Researcher: The target is a Secretin/TonB short N-terminal domain-containing protein from Gluconobacter.

Target sequence: MLLVGMVSPTSAHAPQGMLSCETEKQPVNIPSMPLARAIEILSRQTGCPVLIDPILMDGRTSAAVKGAYTPQVALLHLFGSVHIDVTATVSGLSVSPLDAAALTSGDTRSGLRSAP

Starting minibinder: MRRSRFQLGGEAMNAEFLAERFPGELAERLARILELLERAEEDERFLDEKIDEILRLLFRTKAASRGNPEAREIMREFFAYFILLYMRVKRQQ

Co-folded model of the target and the binder:
Amino acid sequence: MLLVGMVSPTSAHAPQGMLSCETEKQPVNIPSMPLARAIEILSRQTGCPVLIDPILMDGRTSAAVKGAYTPQVALLHLFGSVHIDVTATVSGLSVSPLDAAALTSGDTRSGLRSAP
Amino acid sequence: MRRSRFQLGGEAMNAEFLAERFPGELAERLARILELLERAEEDERFLDEKIDEILRLLFRTKAASRGNPEAREIMREFFAYFILLYMRVKRQQ
Repeated sequence: MLLVGMVSPTSAHAPQGMLSCETEKQPVNIPSMPLARAIEILSRQTGCPVLIDPILMDGRTSAAVKGAYTPQVALLHLFGSVHIDVTATVSGLSVSPLDAAALTSGDTRSGLRSAP
Repeated sequence: MRRSRFQLGGEAMNAEFLAERFPGELAERLARILELLERAEEDERFLDEKIDEILRLLFRTKAASRGNPEAREIMREFFAYFILLYMRVKRQQ
């Protein structure tokens, strides 16, 4: 049954909205609001599904974003000073902290990495 | 022999394949995600019930895959598929 076929990127055509997540600028005017709501608005406006690490959603308020941006860059602006790692897939964007350890700790001082 | 939806380097992905290629904890997380996604494809109620668990495991494993290009490639495919399943369910609501 081809229903359980490959998930691999064998799609012969990407939906135009999916490719635009990284490349097509569009006007964005989203005021500061609860981050989850801002991301939902951006995703609906752009047609780009966005999956967010729940640790990033813990009561955050988005920065206001106004200007011409690709969906990926607009997303970076919504997070303000929070550094995120955006993974683009054929189905949408996945957002996580750039380094979860760097958000709250200096774990590089614990000696896990030895410099030559 | 069960057919995996996912492949790496032309080999079907299963728990034994993952255990041979990745450190133990990372291999276990990758195998767990594979199992959850296959169940979620077959059972939309399972997906609805487990969305938060699947999301947390995906993101913890994404973090653990840093510095490992093969694991990051697998995680990209896992995220792509999960997003596709999630959007299918939301579209039906």

Modeller: Every structure and binding outcome here is a computer prediction, not a measurement.

Researcher: Gain, loss or no change from the binder mutation E77F?

Modeller: A predicted loss. Glu77, in binder helix 4, only grazes target Ser8, and phenylalanine finds no lasting partner. The binder shifts, losing its Arg66 salt bridge to target Asp85 and its Arg76 hydrogen bond to the backbone of target Ala88, so the cost may be indirect.

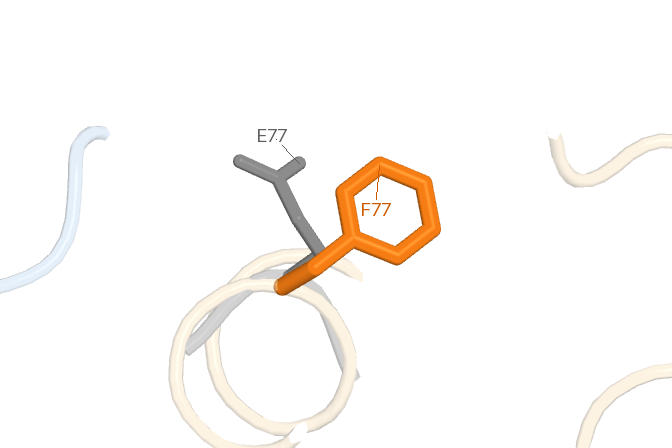
E77F, with the old side chain gray and the new one orange; target residues, blue in these close-ups, are too distant to appear here. The close-ups each come from a single predicted structure, whose polar contacts are dashed; a bond that most other predictions lack is treated as absent in the text.

Researcher: Up, down or flat: how does R5Y affect binding?

Modeller: Up, by prediction, so this variant becomes the working design. Arg5, in a binder loop, just brushes target Met6, and tyrosine makes no stable contact. The binder repositions and its Arg72 gains a salt bridge to target Asp85. That may help, but the contacts at position 5 don't explain the gain.

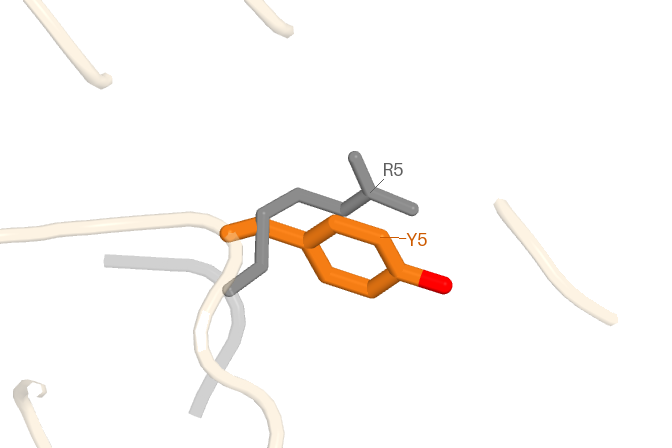
R5Y, with no target residue near enough to draw.

Researcher: Does A80L give better affinity than the working design has?

Modeller: No, far poorer predicted affinity. Ala80, in binder helix 4, rests against target Thr89 while its backbone hydrogen-bonds to target Ser91. With leucine, no reliable binding arrangement emerges. The helix probably lies too close to the target here for a larger side chain.

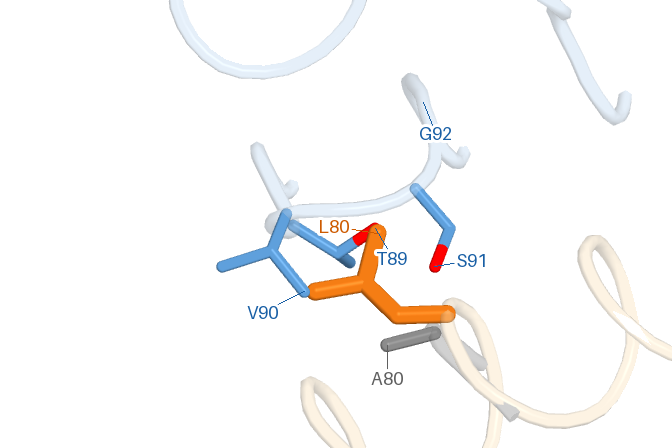
A80L beside target Thr89, Val90, Ser91 and Gly92.

Researcher: Does the L55F variant hold the target more tightly?

Modeller: Seemingly not; its modelled grip loosens greatly. Leu55, in binder helix 3, touches target Leu51, and phenylalanine reaches Ile52 and Asp53 as well. But binder Phe59 loses target Leu51, and binder Lys62 loses its hydrogen bonds to the target backbone at Asp85 and Ser94. New salt bridges to target Asp85 and Glu22 don't compensate. The rigid ring may crowd out more valuable contacts.

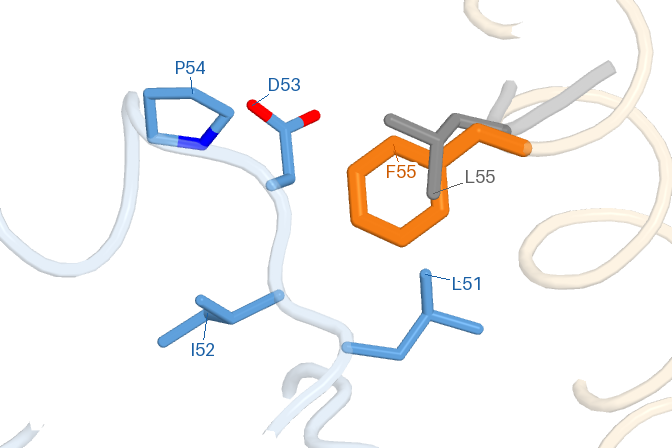
L55F with target Leu51, Ile52, Asp53 and Pro54.

Researcher: True or false: F59E binds less tightly than the working design.

Modeller: True, it is predicted to bind far less tightly. Phe59, in binder helix 3, covers target Leu51, Ile52, Asp53, Pro54 and Ser96. The glutamate variant cannot be placed with confidence, plausibly because it trades a broad nonpolar ring for a negative charge beside target Asp53.

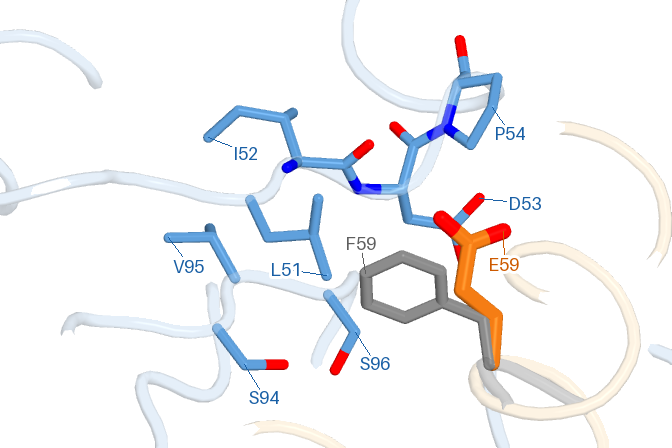
F59E with target Leu51 to Pro54 and Ser94 to Ser96.

Researcher: Is F79Y a gain, a loss or no change?

Modeller: A large predicted loss. Phe79, in binder helix 4, lies against the target's strands at Leu51 and Ser94, whereas tyrosine leaves the binding position uncertain. The only addition is a hydroxyl, which suggests that this spot lacks the room or a well-placed hydrogen-bond partner for it.

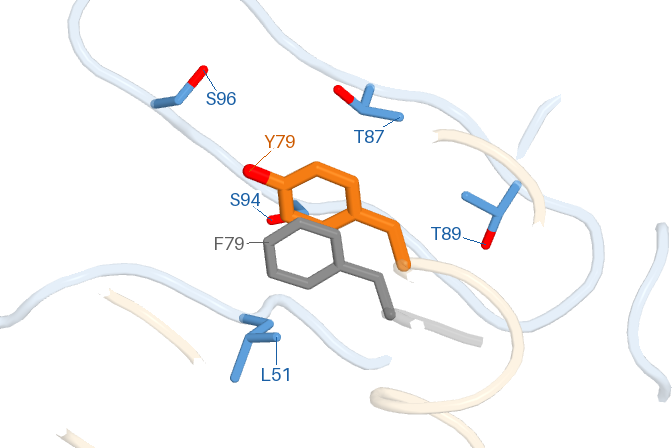
F79Y among target Leu51, Thr87, Thr89, Ser94 and Ser96.

Researcher: Does binding go up, go down or stay flat with K62T?

Modeller: Predicted binding goes sharply down. Lys62, in binder helix 3, hydrogen-bonds to the target backbone at Asp85 and Ser94, and to the side chains of target Thr87, Ser94 and Ser96. Threonine yields no convincing complex. It is presumably too short to reach this cluster of oxygens, and it lacks lysine's charged amino group.

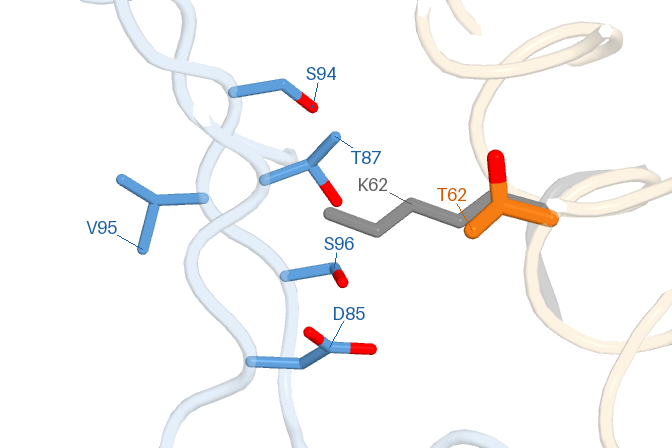
K62T with target Asp85, Thr87, Ser94 and Ser96.

Researcher: Does R66S improve on the working design's affinity?

Modeller: No, computed affinity is poorer. Arg66, in a binder loop, hydrogen-bonds to the backbone of target Leu98, while serine keeps no consistent contact. As the binder moves, its Phe59 trades target Ser96 for Ser94, its Tyr86 meets target Leu51, and its Lys62 loses both bonds to the target backbone. Arginine's reach may help steady this edge of the interface.

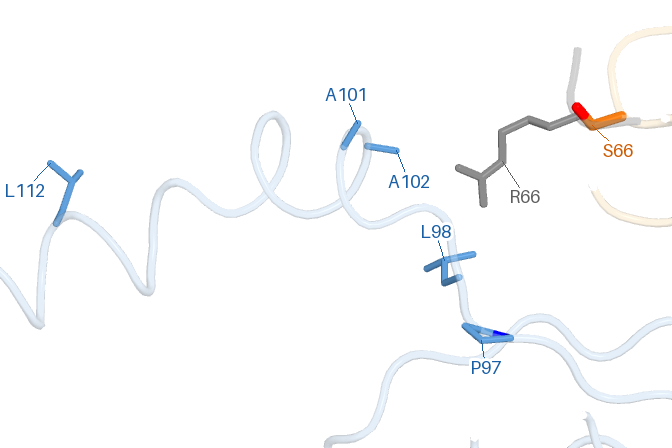
R66S near target Pro97, Leu98, Ala101, Ala102 and Leu112.

Researcher: Does F59N tighten the hold on the target?

Modeller: Seemingly not; the predicted hold is much looser. The binder ring that spans target Leu51 to Pro54 is gone, and no dependable fit remains. Asparagine is neutral, so charge alone is unlikely to explain glutamate's result. Both mutations remove a large hydrophobic surface.

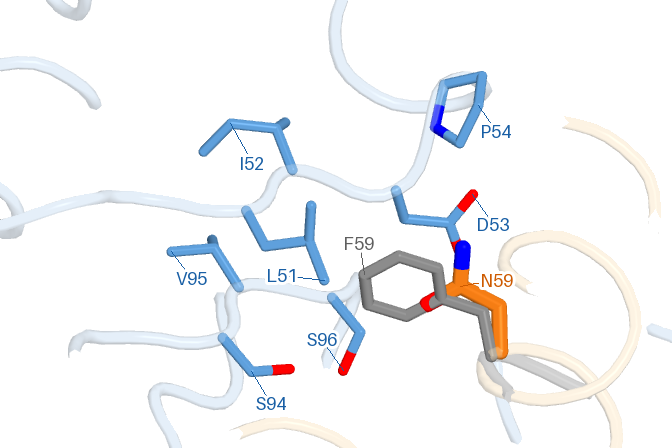
F59N alongside target Leu51 to Pro54 and Ser94 to Ser96.

Researcher: True or false: I83A weakens binding relative to the working design.

Modeller: True, and the predicted weakening is large. Ile83, in binder helix 4, nestles among target Pro49, Leu51, Ser91 and Gly92, of which alanine keeps only Pro49 and Ser91. The binder shifts, and although its Tyr86 picks up target Leu51, its Lys62 loses hydrogen bonds to target Asp85 and Ser94. Underfilling this hollow seems to unsettle the wider interface.

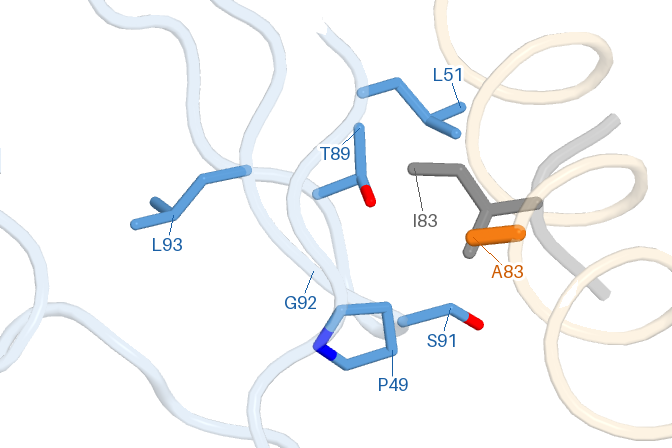
I83A with target Pro49, Leu51, Ser91 and Gly92.

Researcher: Gain, loss or no change from I83W?

Modeller: A large loss in predicted binding. Isoleucine fits between target Pro49, Leu51, Ser91 and Gly92, but tryptophan gives no trustworthy placement. Taken with alanine, this suggests a hollow that needs a medium-sized hydrophobic side chain.

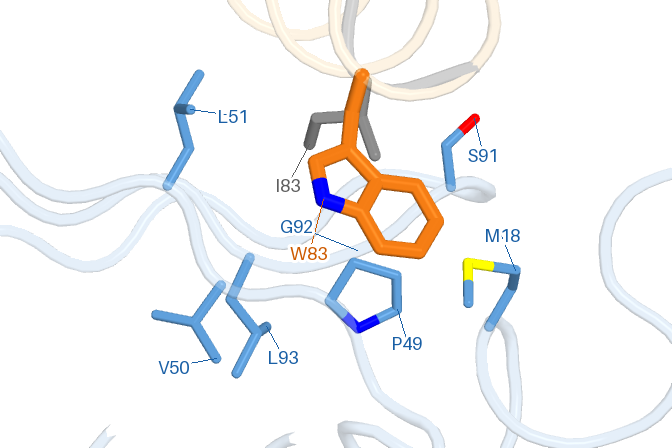
I83W with target Met18, Pro49 to Leu51 and Ser91 to Leu93.

Researcher: Up, down or flat for A80M?

Modeller: Far down, as modelled. Alanine's close approach to target Thr89 and Ser91 gives way to an ill-defined complex. Methionine is unbranched and more flexible than leucine, yet it also fares badly, so size is the likely problem.

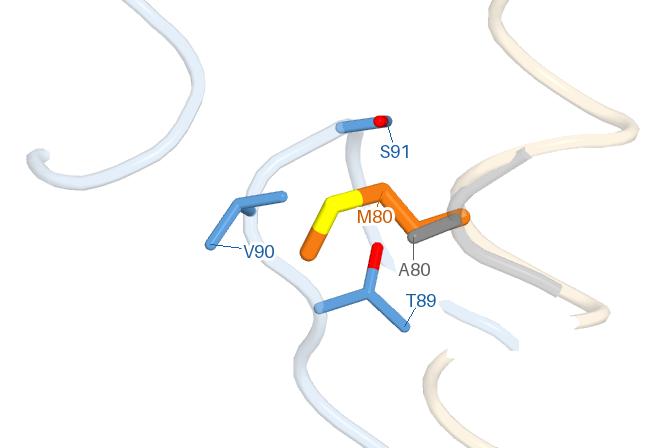
A80M beside target Thr89, Val90 and Ser91.

Researcher: Does L55R have better affinity than the working design?

Modeller: Yes, better predicted affinity, and the working design is now R5Y/L55R. Arginine keeps leucine's contact with target Leu51, adds Pro54 and hydrogen-bonds to the Ile52 backbone. The binder resettles, bringing its Tyr86 onto target Leu51. Binder Lys62 replaces Arg72 as the salt-bridge partner of target Asp85 and loses its bonds to the target backbone.

Those bonds also vanish with L55F, so their loss alone doesn't decide the outcome. Arginine's flexible chain and polar tip may suit this strand where a rigid ring doesn't, leaving binder Phe59 on target Leu51.

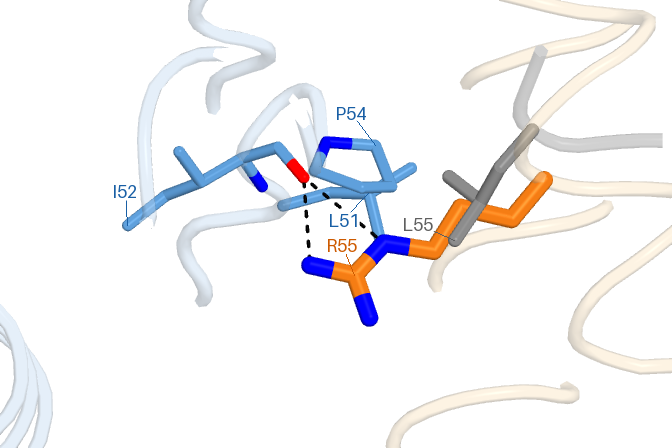
L55R with target Leu51, Ile52 and Pro54.

Researcher: Added to this working design, does F59E give a tighter grip?

Modeller: Seemingly not; the computed grip is far weaker. Binder Phe59 here contacts target Leu51 to Pro54, Ser94 and Ser96, and glutamate again leaves no credible arrangement. The positive charge of nearby binder Arg55 doesn't appear to rescue it.

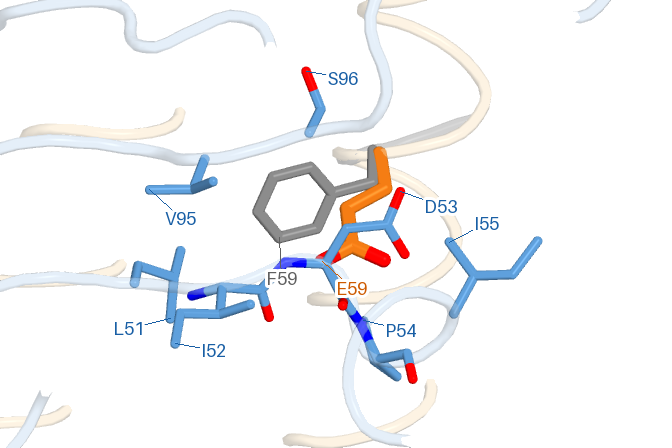
F59E with target Leu51 to Ile55, Val95 and Ser96.

Researcher: True or false: L84P binds less tightly than the working design.

Modeller: False; it is predicted to bind more tightly, and the mutation joins the working design. Leucine and proline both touch target Ser91 from binder helix 4. The binder shifts, and its Lys62 exchanges the salt bridge for packing against target Asp85 and renewed hydrogen bonds to the Asp85 and Ser94 backbone. Proline usually disrupts helices. Here a distortion might improve the fit, though the local contact doesn't explain the gain.

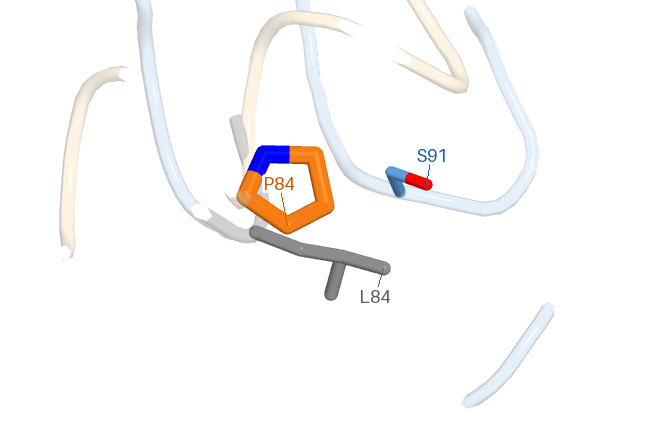
L84P beside target Ser91.

Researcher: With that proline in place, is F59E a gain, a loss or no change?

Modeller: A large predicted loss. Binder Phe59 sits against target Leu51, Ile52, Asp53 and Ser96, and the glutamate variant has no well-defined position. The need for that nonpolar surface seems to persist as the surrounding contacts change.

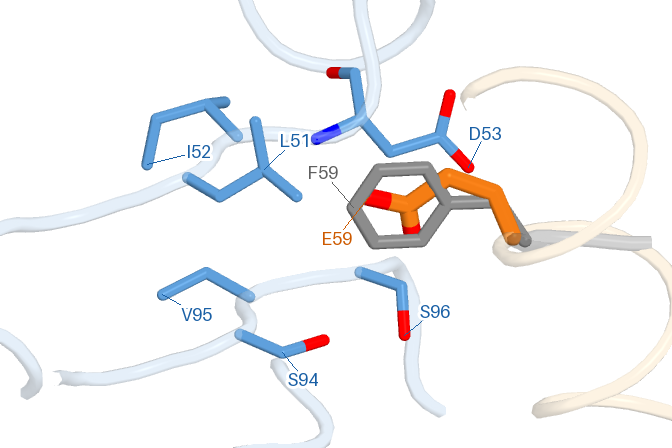
F59E with target Leu51 to Asp53 and Ser94 to Ser96.

Researcher: Which design is best overall?

Modeller: R5Y/L55R/L84P, which has a confidently modelled interface and far better predicted binding than the start.

Its sequence is: MRRSYFQLGGEAMNAEFLAERFPGELAERLARILELLERAEEDERFLDEKIDEIRRLLFRTKAASRGNPEAREIMREFFAYFIPLYMRVKRQQ

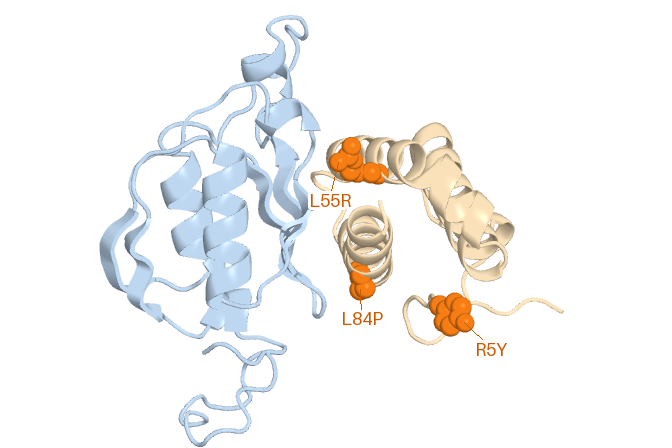
The whole final complex, with the target pale blue, the binder pale orange and the R5Y/L55R/L84P side chains as orange spheres.

Researcher: What does this target want from a binder?

Modeller: The predictions favor hydrophobic cover around target Leu51, supplied by binder Phe59, Phe79 and Ile83, with contacts from the untested Phe82 and Tyr86. They prefer phenylalanine at 59 and 79, a medium hydrophobic side chain at 83, and a small one at 80, where the helix passes target Thr89 and Ser91.

Beside that patch, they favor a long, positive hydrogen-bond donor, binder Lys62, reaching target Asp85, Thr87, Ser94 and Ser96. Arginine suits binder positions 55 and 66, though in the final complex both make packing contacts without their earlier hydrogen bonds. Binder Tyr5 and Pro84 are favored too, perhaps indirectly, so they may not transfer to other designs.

The changes to avoid in the binder are polar replacements at 59, an added hydroxyl at 79, bulk at 80, much smaller or larger residues at 83, short side chains at 62 and 66, and phenylalanine at 55.